# Substitutions in an antibody against an AlpA family regulator

The starting design is an antibody Fv, made of VH and VL chains, directed at an AlpA family transcriptional regulator from Comamonas.

Target: MCNLMIENMMKNSISPEDRFLRLPEVLERLTVSRSSFYAGMKTGIFPAPKKLGARTSVWLDSEITEFIRSFYQSK

Starting design: VH: EVQLQQFGAELVKPGASVKISCKASGYISTYDLIDWVKQSHGKSLEWIGDILPADGETVYNQKFKGKATLTVDKSSSTAYMELRSLTSEDTAIYYCARENDRGMDHWGQGTSVTVSS VL: DIVMTQSPSSLSVSAGEKVTMSCKSSQSLLSLLLSKNYLAWYQQKPGQPPKLLISGGSTRASGVPDRFTGSGSGTDFTLTISSVQAEDLAVYYCQNYFKGPYTFGAGTKLELK

In silico complex, binder last:
Amino acid sequence: MCNLMIENMMKNSISPEDRFLRLPEVLERLTVSRSSFYAGMKTGIFPAPKKLGARTSVWLDSEITEFIRSFYQSK
Amino acid sequence: EVQLQQFGAELVKPGASVKISCKASGYISTYDLIDWVKQSHGKSLEWIGDILPADGETVYNQKFKGKATLTVDKSSSTAYMELRSLTSEDTAIYYCARENDRGMDHWGQGTSVTVSS
Amino acid sequence: DIVMTQSPSSLSVSAGEKVTMSCKSSQSLLSLLLSKNYLAWYQQKPGQPPKLLISGGSTRASGVPDRFTGSGSGTDFTLTISSVQAEDLAVYYCQNYFKGPYTFGAGTKLELK
Repeated sequence: MCNLMIENMMKNSISPEDRFLRLPEVLERLTVSRSSFYAGMKTGIFPAPKKLGARTSVWLDSEITEFIRSFYQSK
Repeated sequence: EVQLQQFGAELVKPGASVKISCKASGYISTYDLIDWVKQSHGKSLEWIGDILPADGETVYNQKFKGKATLTVDKSSSTAYMELRSLTSEDTAIYYCARENDRGMDHWGQGTSVTVSS
Repeated sequence: DIVMTQSPSSLSVSAGEKVTMSCKSSQSLLSLLLSKNYLAWYQQKPGQPPKLLISGGSTRASGVPDRFTGSGSGTDFTLTISSVQAEDLAVYYCQNYFKGPYTFGAGTKLELK
């Protein structure tokens, strides 16, 4: 296995069935207000966005799903 | 302590535009929002929209899209609302407020806009 | 849009009396994730901007006297003033701050006899 192959596997941690979410859909999924979500990102409670190079903030669908699962498990 | 400074009155003619300001002082987090609220005389409060000063991102009440434009000048810590194509229905007091996860916890004194011929 | 319905529209009471007023939303304001109601109460005295009294349905804002109590959850909320004082003359508004557009009730006006 060459280093390029390993690097591509690491870069492609995203499943082909996954999709990016913008903030409005994230808020709907989490059922929180925008100001609560901002407060939670500041304190580290909510996951930070990924940047798509153009200053566009996105979250992976699977990332938000896993956050919701782990949040309810910890309650 | 957070303070929001607004100036008291604007008298304008129908069809004109007006740009009103909201100067913030004190600590405001990069995730705090500046909201704008309309109150017509003897009536309830209407939310116009908000702006995130950190990046200028806006969310509008659909009722006010096309009427209001929200902007921010970060260097002067001042938020602005421009109202265009004024009619008598735009006569009101316009408040700015700081929003965080607890709600709109600091309000400006309001700017009275009167639209008359 | 979430419709906020306040009742009664006005109250006239004597100083020292207990007052309750109601706020109902057309949709739940409860975030189950955060166990938080996105309902705020504001006090507006004549000639003044609104002042935040209660956030989250029940949490008093800084500097708000103990006589102000918010209660309720989901769609039904109550503001209680345990012993009304002269400085409590105001209109009281409830507000949805859960989803856009944020919406306010029509207000309950508190007057002293």

All structures and binding outcomes here are computational estimates, and none has been measured. Numbering is sequential along each chain, and residues without a VH or VL prefix belong to the target.

VH meets the target helix running from Arg34 to Lys42. VH Asp50 forms a salt bridge with Arg34, VH Glu99 hydrogen bonds to Ser35, and VH Tyr31, Leu33 and Leu52 lie against target Tyr38. VL covers the preceding loop, Thr31 to Ser33, while VL Leu33 reaches a hydrophobic patch of Leu30, Phe46 and Phe71.

Each mutant is built on and compared with the reference, the best design so far.

## VL Ser31 to Thr, Leu34 to Ala, Tyr38 to Leu and Phe98 to Val

What happens when these VL residues change together? The mutant is expected to reduce affinity sharply. It cannot be placed reliably on the target, so its contacts are unknown. All four original residues touch the Thr31 to Ser33 loop, and smaller side chains probably cover it poorly. Leucine also lacks the hydroxyl that lets VL Tyr38 bond to Ser36 and the Ser33 backbone.

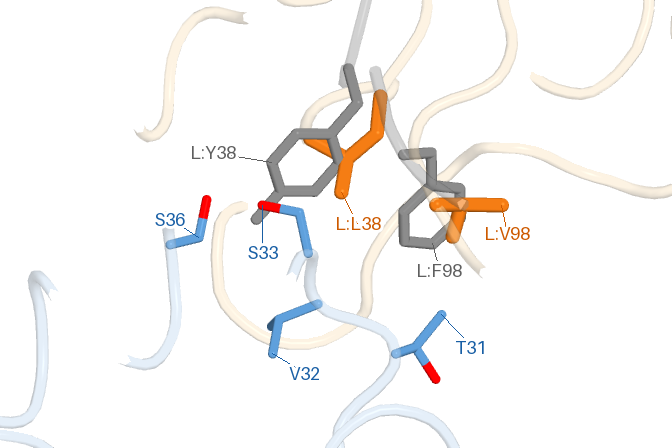
VL Tyr38 to Leu and Phe98 to Val near Thr31, Val32, Ser33 and Ser36, with old side chains gray, new ones orange and target residues blue. Only one of the repeated predictions is pictured each time, with dashes for its possible hydrogen bonds; a bond that most other predictions lack is treated as absent in the text.

## VH Gly56 to Asp

Does an acid here matter? Affinity is expected to stay about the same. Glycine makes no lasting contact and aspartate only grazes Arg55, apparently too loosely for the opposite charges to help. The reference stays.

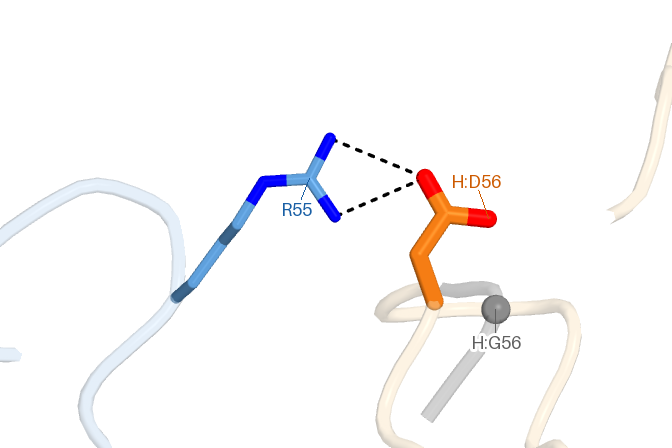
VH Gly56 to Asp near Arg55.

## VH Leu33 to Phe and Glu99 to Asp; VL Ser31 to Leu and Leu34 to Pro

How does this combination fare? A large loss of affinity is predicted, and the binding position becomes uncertain. Leucine cannot replace the hydrogen bond from VL Ser31 to the Thr31 backbone, proline may distort CDR-L1, and the shorter aspartate may fall short of Ser35. No single substitution can be blamed.

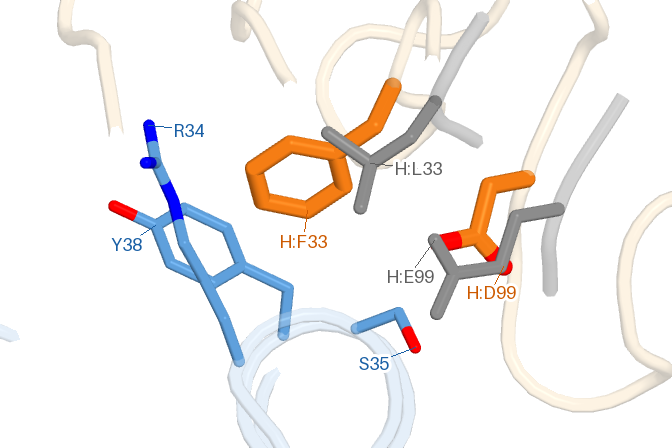
VH Leu33 to Phe and Glu99 to Asp near Arg34, Ser35 and target Tyr38.

## VH Tyr31 to Asp, Leu33 to Phe, Gly56 to Asp and Asp101 to Glu

What comes of these changes to VH? They are expected to enhance affinity, and all four enter the new reference. VH Phe33 keeps leucine's contacts with Arg34 and target Tyr38, perhaps covering them better with its broad ring. VH Glu101 meets Ser36 instead of Ala39, and VH Asp56 makes no lasting contact.

VH Asp31 keeps target Tyr38 but gives up Met41 and Lys42, and CDR-H3 loses some contact with Ser35. The contacts therefore do not clearly explain the gain.

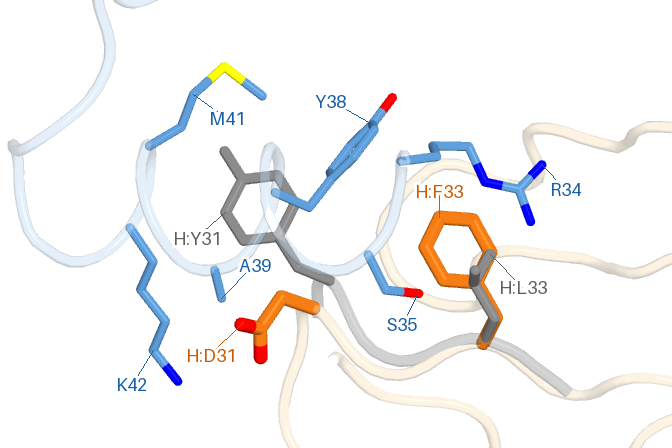
VH Leu33 to Phe and Tyr31 to Asp near Arg34, target Tyr38, Met41 and Lys42.

## VH Phe33 to Glu; VL Leu34 to Tyr, Tyr38 to Ser and Phe98 to Gln

What does a more polar surface do? It is expected to reduce affinity greatly, and no dependable arrangement emerges. Although Arg34 is nearby, glutamate removes the ring that rests on it and on target Tyr38. VL also loses two aromatic side chains against Val32, so lost nonpolar contact is a plausible cause.

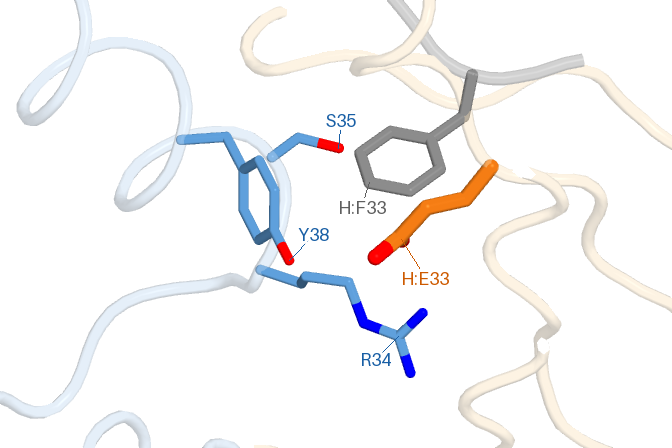
VH Phe33 to Glu near Arg34, Ser35 and target Tyr38.

## VH Tyr27 to Glu, Asp31 to Leu, Phe33 to His and Asp50 to Glu

Does this set shift the balance? Little change in affinity is expected, and the reference stands. VH His33 stays against target Tyr38 and hydrogen bonds to Arg34 and Ser35. VH Glu50 preserves the Arg34 salt bridge, and VH Asp32 gains one with Lys42. However, VH Glu27 and Leu31 lose touch with the target, so gains and losses may cancel.

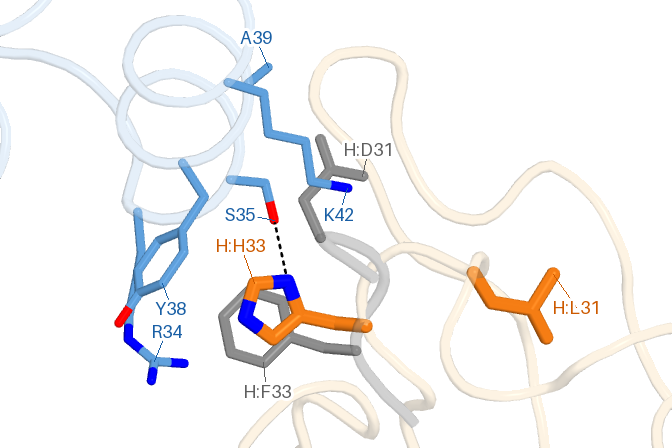
VH Phe33 to His and Asp31 to Leu near Arg34, Ser35 and target Tyr38.

## VH Tyr27 to Phe

Does this hydroxyl count? Removing it leaves expected affinity essentially unchanged. Tyrosine only brushes Lys42 and phenylalanine makes no lasting contact, suggesting a peripheral position. Tyrosine stays.

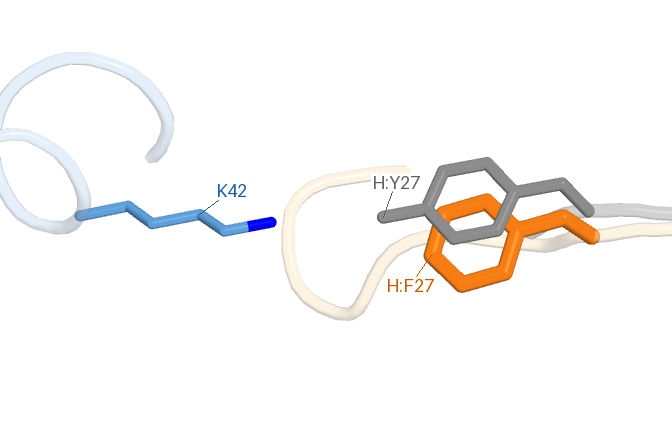
VH Tyr27 to Phe near Lys42.

## VH Asp31 to Thr; VL Lys36 to Leu and Gly100 to Thr

What do these three do together? The mutant is expected to enhance affinity and becomes the reference. Where aspartate met only target Tyr38, VH Thr31 also reaches Ala39 and Lys42, possibly helped by its methyl group. VL Leu36 gives up a faint contact with Ser36, while VL Thr100 gains one with Arg34. VH Thr31 is the most visible change, but its contribution is not isolated.

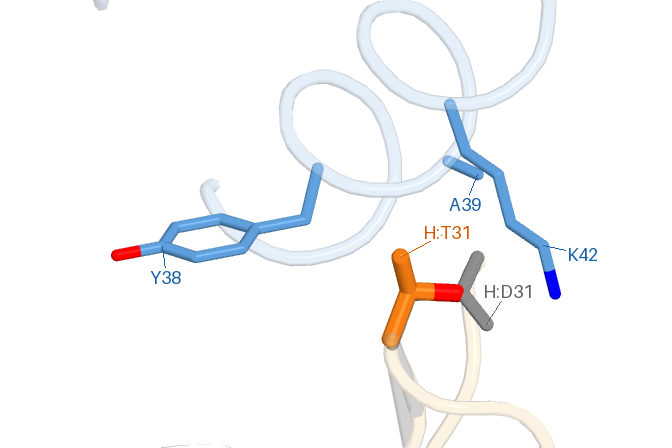
VH Asp31 to Thr near target Tyr38, Ala39 and Lys42.

## VL Ser31 to Gln, Leu33 to Glu, Phe98 to Ser and Lys99 to His

How do these VL substitutions affect binding? Predicted affinity falls steeply, with no trustworthy placement. Glutamate replaces the leucine facing Leu30, Phe46 and Phe71, where burying a charge is likely costly. The mutant also removes the ring against Thr31 and Val32, the serine bonded to Thr31, and the lysine paired with Glu28. Any of these could contribute.

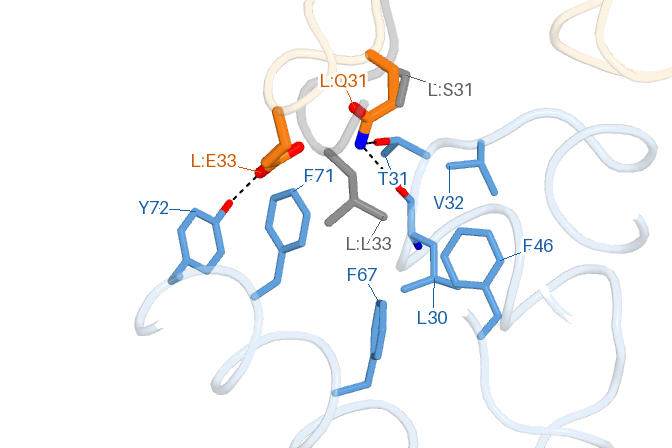
VL Leu33 to Glu and Ser31 to Gln near Leu30, Thr31, Phe46 and Phe71.

## VH Leu52 to Tyr

What does an aromatic ring do here? No appreciable change in affinity is expected, so leucine remains. Both side chains rest on target Tyr38. Elsewhere, VH Thr30 gains a hydrogen bond to Lys42 and VH Phe33 reaches Ser35, but VL Tyr102 loses its bond to Arg34, perhaps an even trade.

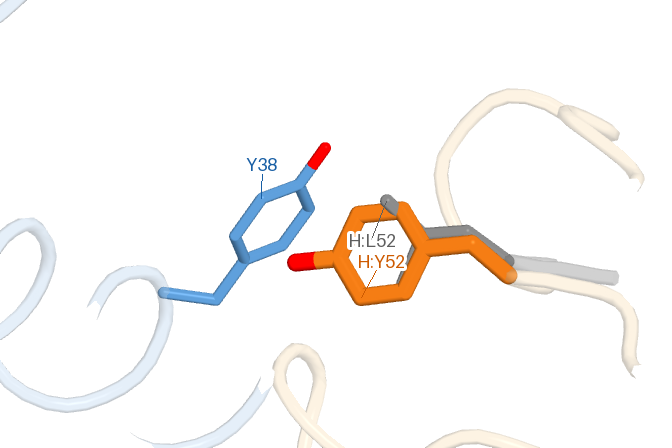
VH Leu52 to Tyr beside target Tyr38.

## VH Phe33 to Tyr and Asn100 to Leu; VL Thr100 to Leu

How does added bulk play out? It is expected to reduce affinity markedly, leaving the complex poorly defined. VH Phe33 and VL Thr100 border Arg34, and VH Asn100 grazes Ser35. The new side chains may crowd this polar spot, though the cause is unresolved.

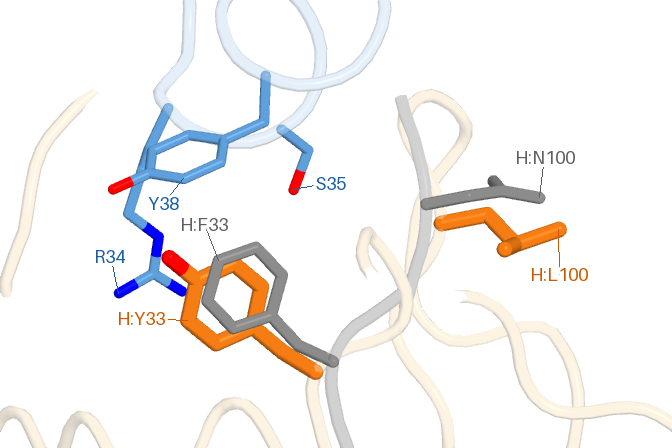
VH Phe33 to Tyr and Asn100 to Leu near Arg34, Ser35 and target Tyr38.

## VL Lys99 to Arg

Are the two basic residues interchangeable? Arginine is expected to enhance affinity and is carried forward. It keeps the Glu28 salt bridge, rests against Leu27 and hydrogen bonds to the backbones of Leu27 and Val32. VL Leu33 also gains a backbone bond to Thr31. This substitution alone earns the credit, probably because arginine's branched tip can serve several acceptors at once.

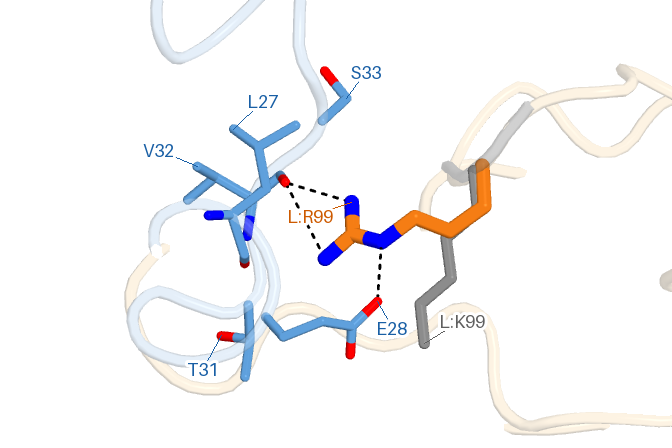
VL Lys99 to Arg near Leu27, Glu28 and Val32.

## VH Phe33 to Gln and Glu99 to Gln; VL Phe98 to Trp and Tyr102 to Lys

What follows from these changes in both chains? Affinity is expected to drop substantially. VH Gln99 loses glutamate's salt bridge with Arg34 and its hydrogen bond to Ser35, while VL Lys102 puts a positive charge near Arg34. Together they probably make that arginine's surroundings unfavorable. VH Gln33 bonds to Ser35 but abandons Arg34 and target Tyr38, whereas VL Trp98 keeps the contacts with Thr31 and Val32.

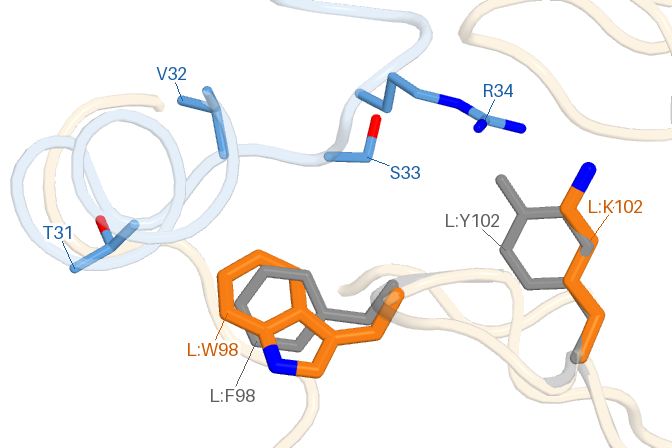
VL Phe98 to Trp and Tyr102 to Lys near Thr31, Val32 and Arg34.

## VL Tyr38 to Arg

How does arginine compare with this tyrosine? It is expected to reduce affinity severely. Tyrosine lies across Val32, Ser33 and Ser36, bonding to Ser36 and the Ser33 backbone, whereas arginine merely skims the serines. VL Phe98 gains Ser33, but VH loses contacts with Ser35, Ser36 and Ala39. The rigid ring seems to help seat both chains.

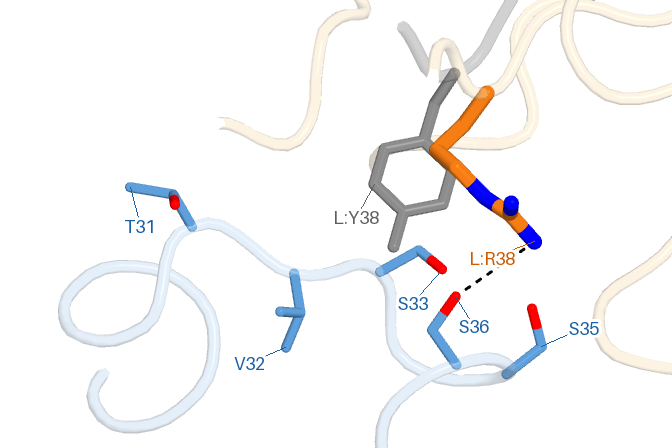
VL Tyr38 to Arg near Val32, Ser33 and Ser36.

## VL Leu34 to Val

Does a shorter hydrophobic side chain make a difference? Valine is expected to reduce affinity, so leucine stays. Both touch Val32, though valine may fit less snugly. VH Glu57 also loses its hydrogen bond to target Tyr38, a remote change the local contacts do not explain.

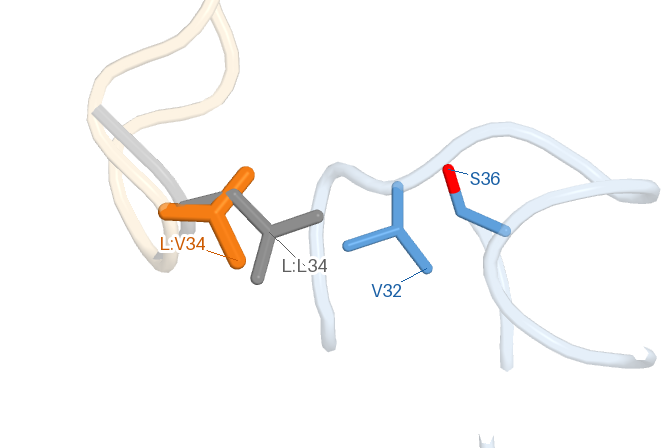
VL Leu34 to Val near Val32 and Ser36.

## The final design and the target's preferences

The best design is the VL Lys99 to Arg mutant, which also carries VH Thr31, Phe33, Asp56 and Glu101 and VL Leu36 and Thr100. Its predicted affinity is far above that of the start, with moderate confidence in the modelled interface.

Final design: VH: EVQLQQFGAELVKPGASVKISCKASGYISTTDFIDWVKQSHGKSLEWIGDILPADDETVYNQKFKGKATLTVDKSSSTAYMELRSLTSEDTAIYYCARENERGMDHWGQGTSVTVSS VL: DIVMTQSPSSLSVSAGEKVTMSCKSSQSLLSLLLSLNYLAWYQQKPGQPPKLLISGGSTRASGVPDRFTGSGSGTDFTLTISSVQAEDLAVYYCQNYFRTPYTFGAGTKLELK

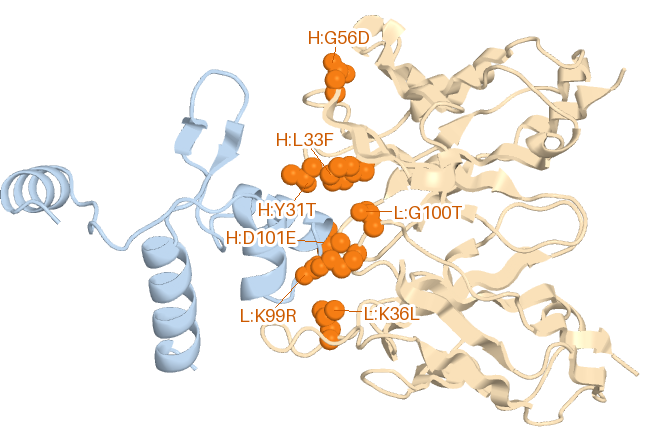
The final complex, with the target pale blue, the binder pale orange and side chains that differ from the start as orange spheres.

In VL, the predictions favor arginine at 99 for Glu28 and the nearby backbone, tyrosine at 38 for Ser33 and Ser36, and leucine at 34 against Val32. With evidence only from combined substitutions, they also favor VL Ser31 and Phe98 along the target loop and VL Leu33 on the hydrophobic patch.

In VH, the favored arrangement has acids at 50 and 99 for Arg34, phenylalanine at 33 against Arg34 and target Tyr38, and threonine at 31 along the helix. VH 27, 52 and 56 tolerate the changes tried. The predictions argue against positive charge near Arg34, charge on the hydrophobic patch, and shrinking the side chains that cover Val32.